Scientist: The target is a thioredoxin family protein from Chitinophagaceae, possibly just one domain: MPKQITTEEFQTKVTESKFLCVVKFKTKWSGASQIVEPFYKELSITYRGVANFFIVDTEHDNSLAERFGIMELPTILLFKKGTVVDHTIGLTSKQLLIEKIEHALFDNTDEKTN

The starting binder is a nanobody, numbered sequentially rather than by an antibody scheme: EVQLQASGGGLVQAGGSLRLSCAASRSIASVAYVGWYRQAPGKQRELVASINSEGITYYPDSVKGRFAISRDNAENTVYLQMNSLKPEDTAVYYCNTYDSDQNPFWGQGTQVTVSS

Folding the sequences together gives this model.
């Protein structure tokens, strides 16, 4: 199950994580969020042990959304080693999110620095 | 440092079935995730089935209802049963896992060729 996290938890749970972190920014009432939520939960179980899934609720604290320049909800950010490596904006599909997760898991930017 | 080796590929006519095996060099009971992937020439590698340590499976829509993954911890093997095969299923199939630092452990692939 995805864990809802606060701005205060973000540093330790996401920024300092060694794992790929998938972070969904949402507000409480959105049709796009209703479509995304069921497969977001499913994928959090599918990738248990490989990627961590989080939810940031922006309704009462918008500071993280402002920090990352998020203009539309829901938005999903993929973090690897503390940096954003991919994203989706608005309505997305389960298949597209899986493709982005798989690409992030395989992409090794350290191998490209030479 | 689990090494995985895929086997069981071959040539099959459309509509046919194959069962692939992914044999582990060590116990798979502690492995959190095993994925089956395929890669056709000139294509990106794609996930076609996964199973986590709790036995929960995933399939993309392109193979759902046709492919089935299973884990046999006693035999240290993960299987992929492929039914109703189509020419677009032609690819090299791999199995993979990740260690605690997200390093993949790819095995050798096994070729599956589906003729029309």
């Amino acid at each position: 199950m995805p864990k809802q996290i606060t701005t205060e938890e973000f540093q330790t749970k996401v920024t300092e994580s060694k794992f790929l972190c998938v972070v969904k920014f949402k507000t409480k009432w959105s049709g796009a969020s209703q479509i995304v939520e069921p497969f977001y939960k499913e994928l959090s179980i599918t990738y248990r042990g490989v990627a961590n899934f989080f939810i940031v609720d922006t309704e009462h604290d918008n500071s993280l959304a402002e920090r990352f320049g998020i203009m539309e909800l829901p938005t999903i950010l993929l973090f690897k080693k503390g940096t954003v490596v991919d994203h989706t904006i608005g309505l997305t599909s389960k298949q597209l999110l899986i493709e982005k997760i798989e690409h992030a898991l395989f992409d090794n930017t350290d191998e490209k620095t030479n | 440092e689990v090494q995985l080796q895929a086997s069981g590929g071959g040539l099959v006519q459309a509509g046919g079935s194959l069962r692939l095996s992914c044999a582990a060099s060590r116990s798979i009971a502690s492995v959190a995730y095993v994925g089956w992937y395929r890669q056709a020439p000139g294509k990106q590698r794609e996930l076609v089935a996964s199973i986590n340590s709790e036995g929960i499976t995933y399939y993309p829509d392109s193979v759902k209802g046709r492919f089935a993954i299973s884990r046999d911890n006693a035999e240290n093997t993960v299987y992929l049963q492929m039914n109703s095969l189509k020419p677009e299923d032609t690819a090299v199939y791999y199995c993979n896992t990740y260690d605690s630092d997200q390093n993949p452990f790819w095995g050798q692939g096994t070729q599956v060729t589906v003729s029309s």

Where does it sit?

Colleague: On a partly helical surface. Binder Tyr37, Tyr98 and Trp106 lie against target Phe106, and Tyr37 also hydrogen-bonds to target Glu102. Binder Tyr33 meets target Tyr47 and Val50, while CDR2 covers target Ile45, Thr46, Arg48 and Ile98. All structures and binding effects here are predictions and may be mistaken.

Scientist: What does the first trial, S50G+S100D, do?

Colleague: It scores below the starting sequence. Binder Ser50 in CDR2 and Ser100 in CDR3 only graze target Thr46 and Phe19, respectively. The variant cannot be placed reliably, which such faint contacts don't explain.

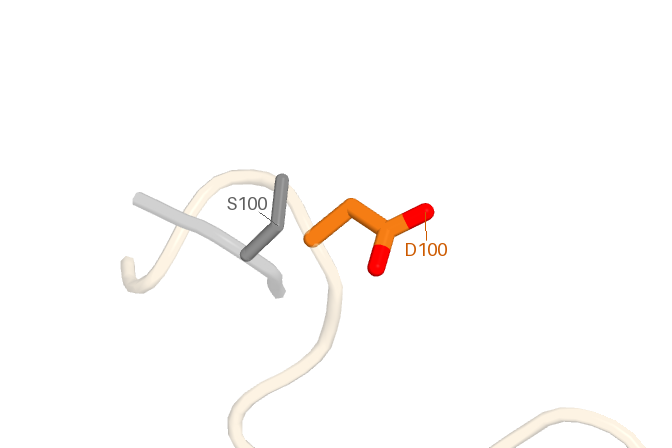
S100D overlaid on the earlier pose, with no target residue near enough to draw; close-ups show old side chains in gray, new ones in orange and target residues in blue. The close-ups each come from a single predicted structure, whose polar contacts are dashed; the text counts only contacts that most of the models share.

Scientist: And Y33N+E54L+I56D+Y98K?

Colleague: That is predicted to weaken binding, and the placement becomes uncertain. The binder gives up two tyrosines around target Val50, Glu54's salt bridge to target Arg48, and Ile56's contact with target Ile45. Polar groups on nonpolar surfaces and a lost charge pair could all contribute.

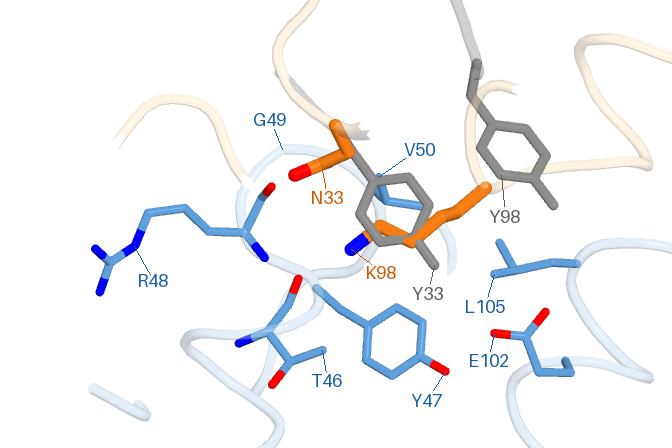
Y98K and Y33N overlaid on the earlier pose, near target Tyr47, Val50 and Leu105.

Scientist: What about A32S+Y98L?

Colleague: It scores above the start and becomes the parent sequence. In CDR3, Leu98 keeps tyrosine's contacts with target Val50 and Phe106 and adds Leu105. Binder Tyr33 and Asn96 also reach that phenylalanine, and Ser100 gains a backbone hydrogen bond to target Lys18, though binder Gln102 loses its bonds to the target backbone. Ser32 in CDR1 remains peripheral, so leucine's fit to the hydrophobic patch is the likelier, unproven cause.

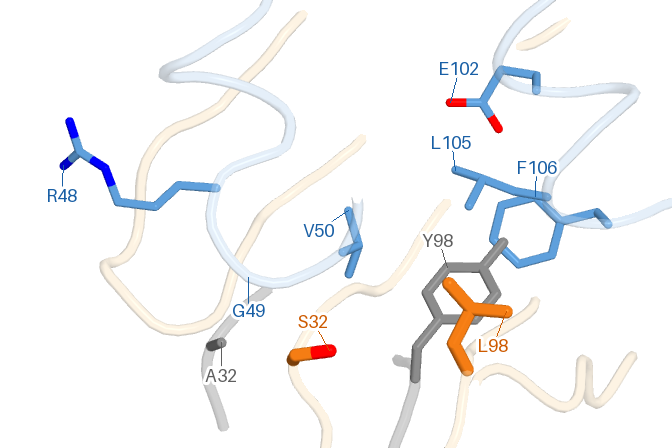
Y98L and A32S with target Val50, Leu105 and Phe106.

Scientist: How does S32Y+S100E fare?

Colleague: Binding is predicted to strengthen, so both mutations carry forward. Binder Tyr32 only brushes target Gly49 and Val50, as serine did, and Glu100 keeps the backbone bond to target Lys18. Binder Gln102 regains a hydrogen bond to target Val50's backbone, while Leu98 loses contact with that valine. These changes offer no clear explanation.

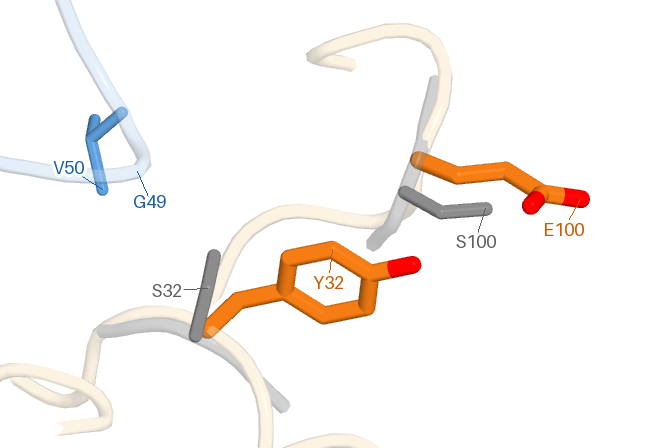
S32Y and S100E with target Gly49 and Val50.

Scientist: What happens with S53D+N96W?

Colleague: It scores far below the parent sequence, with no trustworthy placement. Binder Ser53 has no lasting contact, but Asn96 in CDR3 sits against target Phe106. Tryptophan may be too bulky there.

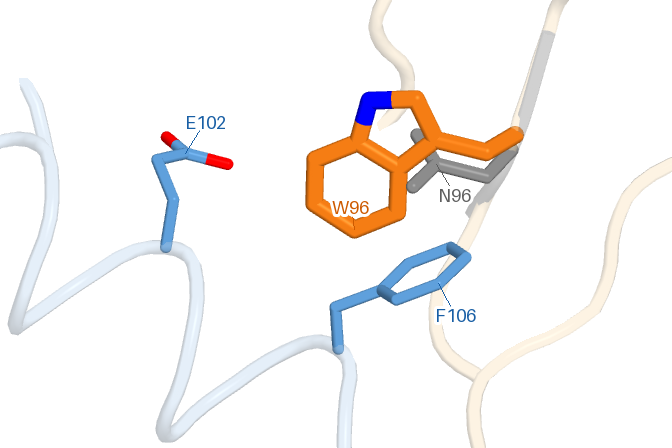
N96W with target Glu102 and Phe106.

Scientist: And Y33Q+D101G?

Colleague: The pair is predicted to weaken binding greatly, leaving the complex uncertain. In the parent sequence, CDR1's Tyr33 touches target Tyr47, Val50 and Phe106 and hydrogen-bonds to Glu102. Glutamine can donate a bond but lacks the ring. Binder Asp101 only skims target Lys18, although glycine might also loosen CDR3.

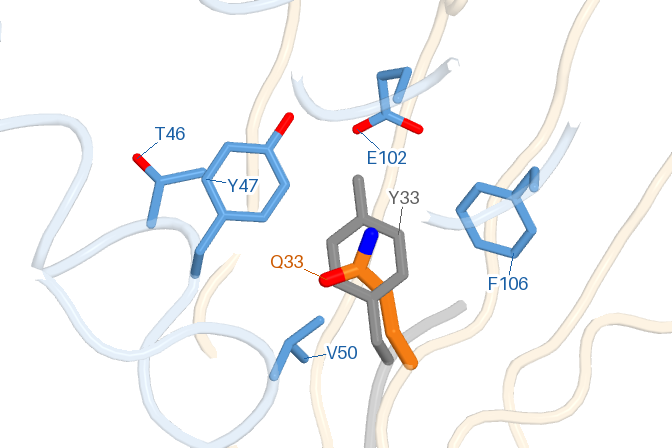
Y33Q with target Tyr47, Val50, Glu102 and Phe106.

Scientist: What comes of V34M+G55D+Y58V?

Colleague: This scores above the parent sequence and replaces it. Binder positions 34 and 55 make no regular contact before or after, and the smaller Val58 in CDR2 still meets target Ile98. Binder Tyr32 settles against target Gly49 and Ile56 against Thr46, while Tyr33 leaves target Tyr47 and Val50, and binder Arg45 loses a salt bridge to target Asp107. The binder may seat better, but no single mutation can take the credit.

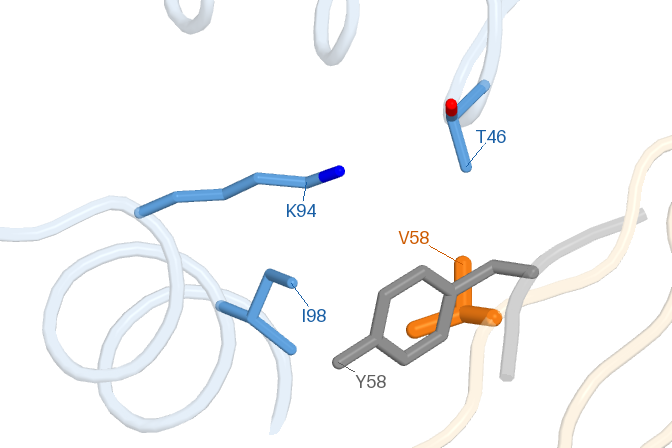
Y58V with target Thr46, Lys94 and Ile98.

Scientist: How about Y33I+L98Y?

Colleague: It scores far lower and cannot be positioned with confidence. Isoleucine can't supply binder Tyr33's hydrogen bond to target Glu102, and the leucine against target Leu105 and Phe106 is gone too. The starting binder accommodates Tyr98, so I suspect position 33 more.

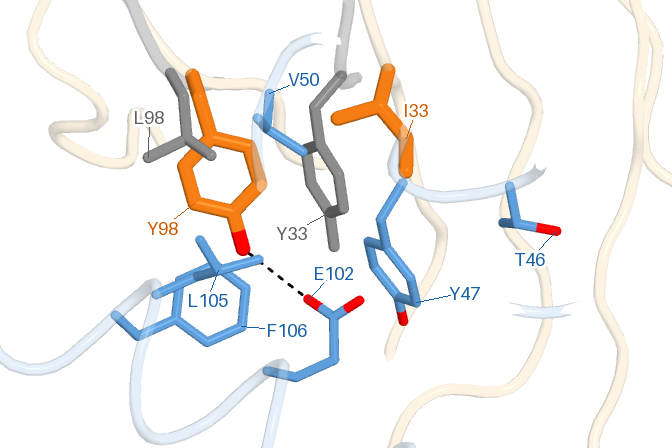
Y33I and L98Y with target Glu102, Leu105 and Phe106.

Scientist: What does Y33I+N96L+P104V+F105Y give?

Colleague: Much weaker predicted binding, again without a dependable placement. Binder Tyr33, Asn96 and Pro104 all border target Phe106, and binder Phe105 touches target Lys112. Reshaping so much of that cluster while removing a bond to target Glu102 probably spoils the fit.

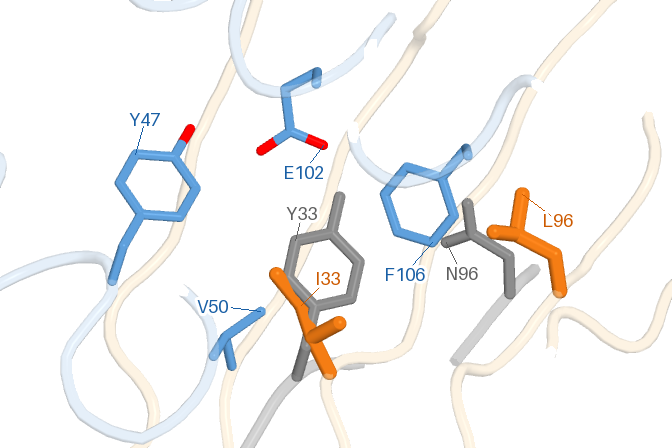
Y33I and N96L with target Glu102 and Phe106.

Scientist: And Y33W+V58L+F105Y?

Colleague: That scores far below the parent sequence. Binder Trp33 touches target Tyr47, Val50 and Phe106 but makes no bond to Glu102. Leu58 adds target Thr46 and Tyr47 to its Ile98 contact, while binder Ile56 loses Thr46 and Tyr105 leaves target Lys112. The extra nonpolar contact apparently fails to offset the losses.

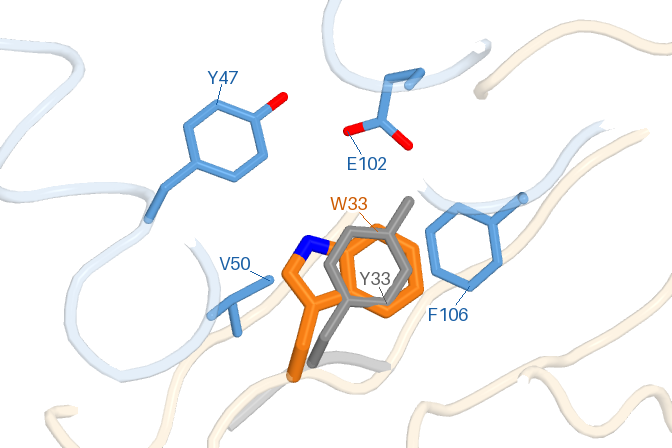
Y33W with target Tyr47, Val50, Glu102 and Phe106.

Scientist: What about S30G+V31M+Y59D+P104A?

Colleague: The set is predicted to strengthen binding and becomes the parent sequence. Binder positions 30 and 31 in CDR1 stay off the target, and Asp59 in CDR2 drops tyrosine's faint contact with target Gln95. Ala104 in CDR3 rests against target Phe106, as proline did. The contacts don't account for the gain.

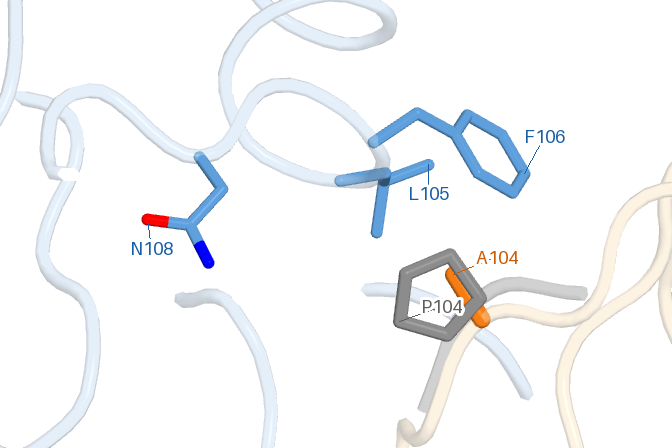
P104A with target Leu105, Phe106 and Asn108.

Scientist: How does Y32L+Y33F do?

Colleague: It scores far below the parent sequence. The binder shifts, with Leu32 meeting target Phe19 instead of Gly49. Phe33 touches target Val50 and Phe106 but has no hydroxyl for Glu102. Binder Leu47 also leaves that glutamate, and Asn52 loses its bonds to the backbone of target Ile45 and Thr46, although binder Gln102 gains one to target Leu20. The hydroxyl may hold the orientation, but Y32L could contribute.

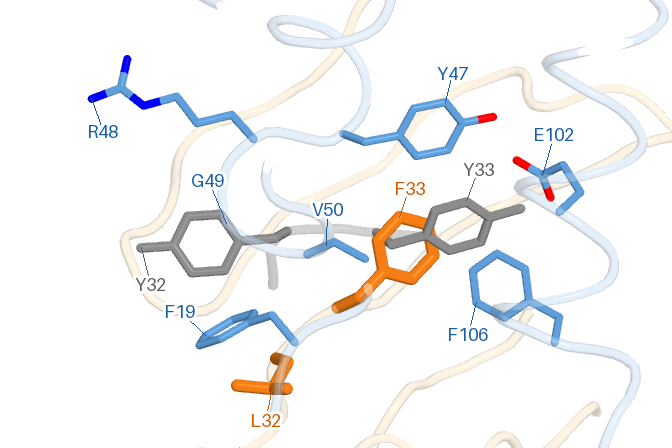
Y33F and Y32L with target Phe19, Gly49, Val50, Glu102 and Phe106.

Scientist: And T97S+L98S?

Colleague: Predicted binding weakens sharply, and no reliable arrangement emerges. Binder Thr97 only grazes target Phe106, whereas Leu98 covers both it and Leu105. A small, polar serine would probably leave that hydrophobic patch bare.

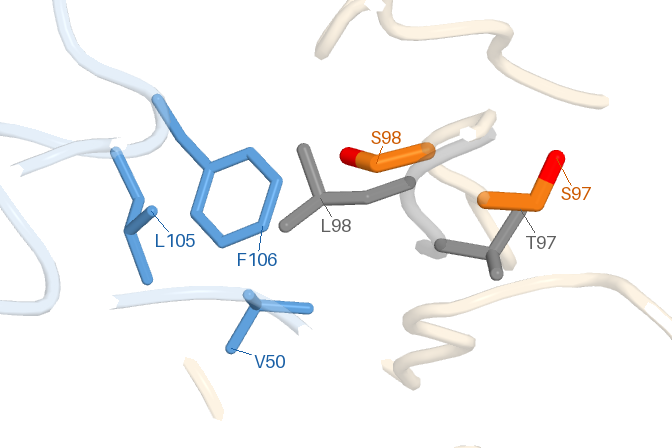
L98S and T97S with target Val50, Leu105 and Phe106.

Scientist: What happens with L98R+A104L?

Colleague: It scores far lower than the parent sequence. Binder Arg98 touches target Val50 and Leu105 and bonds to the latter's backbone, but brings positive charge near target Lys80. Leu104 keeps target Phe106, reaches Glu111 and forms a backbone bond with Lys112. Binder Arg45 picks up the phenylalanine, yet positions 33, 96 and 98 all lose it. Repulsion and a disrupted cluster plausibly outweigh the additions.

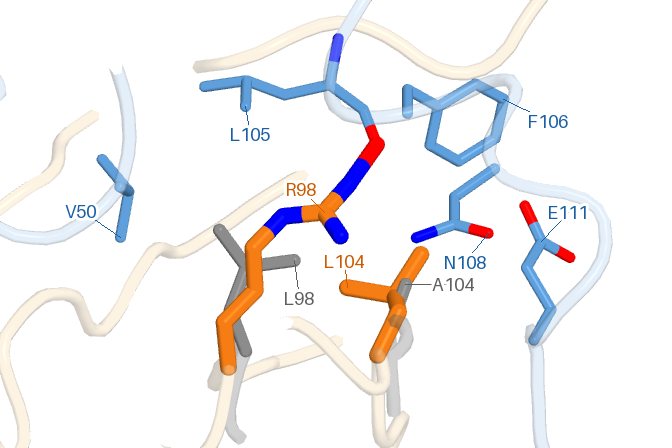
L98R and A104L with target Val50, Leu105, Phe106 and Glu111.

Scientist: How about N96F+T97F+L98V+A104W?

Colleague: These CDR3 mutations are predicted to weaken binding severely. Binder positions 96 through 98 lose their hold on the target, and Trp104 meets target Leu105 instead of Phe106. Binder Tyr33 also trades that phenylalanine for Val50, as Arg45 moves onto it. Hydrophobicity seems insufficient without the matching shape.

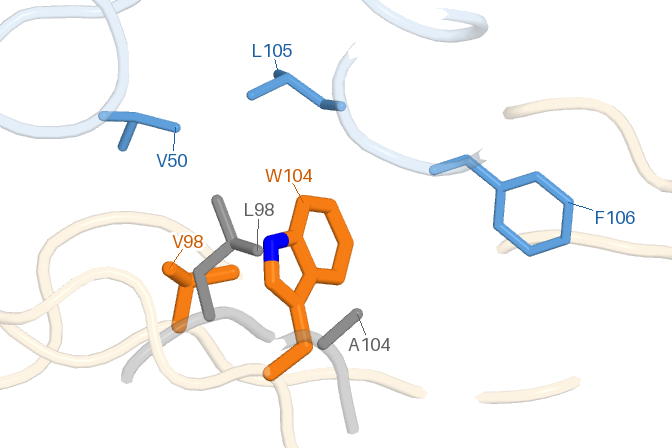
A104W and L98V with target Val50, Leu105 and Phe106.

Scientist: And E54Q+D101S?

Colleague: It scores about level with the parent sequence, which stays. Binder Gln54 only brushes target Arg48 where glutamate formed a salt bridge, and Ser101 loses the bridge that Asp101 now makes to target Lys18. Both pairs seem dispensable, perhaps because water competes for them.

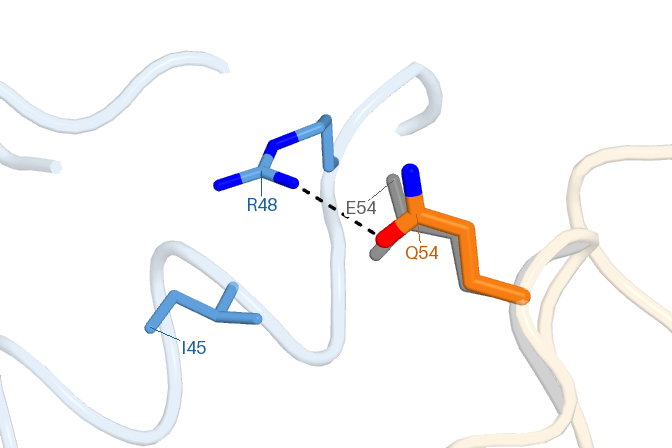
E54Q with target Ile45 and Arg48.

Scientist: Which design comes out best?

Colleague: The one from the eleventh trial, which scores far above the start and has a confidently predicted interface: EVQLQASGGGLVQAGGSLRLSCAASRSIAGMYYMGWYRQAPGKQRELVASINSEDITVDPDSVKGRFAISRDNAENTVYLQMNSLKPEDTAVYYCNTLDEDQNAFWGQGTQVTVSS

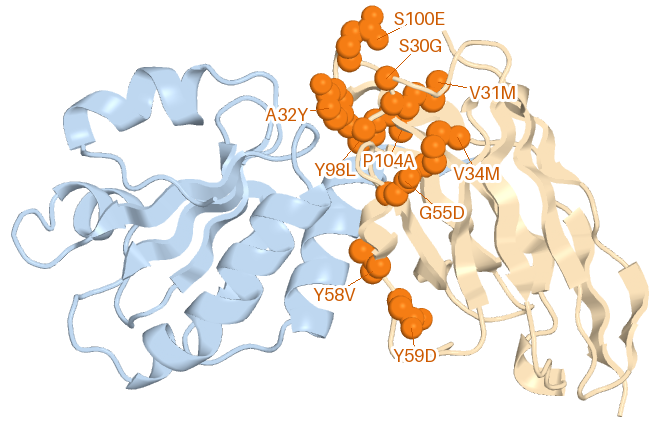
The final complex, with the target pale blue, the binder pale orange and side chains that differ from the start as orange spheres.

Scientist: So what does this target want from a binder?

Colleague: The predictions favor a close fit around target Phe106 and hydrogen bonds to target Glu102. Binder Tyr33 and framework Tyr37 serve both. Every trial replacing Tyr33 scores lower, although none changes it alone, which suggests that ring and hydroxyl both matter.

They also favor leucine at binder position 98, against target Leu105 and Phe106, with compact Asn96 and Ala104 and framework Trp106 completing the cluster. In CDR2, Asn52 bonds to the target backbone, and modest nonpolar side chains at 56 and 58 suit target Thr46 and Ile98.

The predictions argue against bulk at binder positions 96 and 104, and against serine or positive charge at 98, though those mutations always come with others. The salt bridges to target Arg48 and Lys18 look optional, and extra contacts don't appear to compensate for disturbing the fit around target Glu102 and Phe106.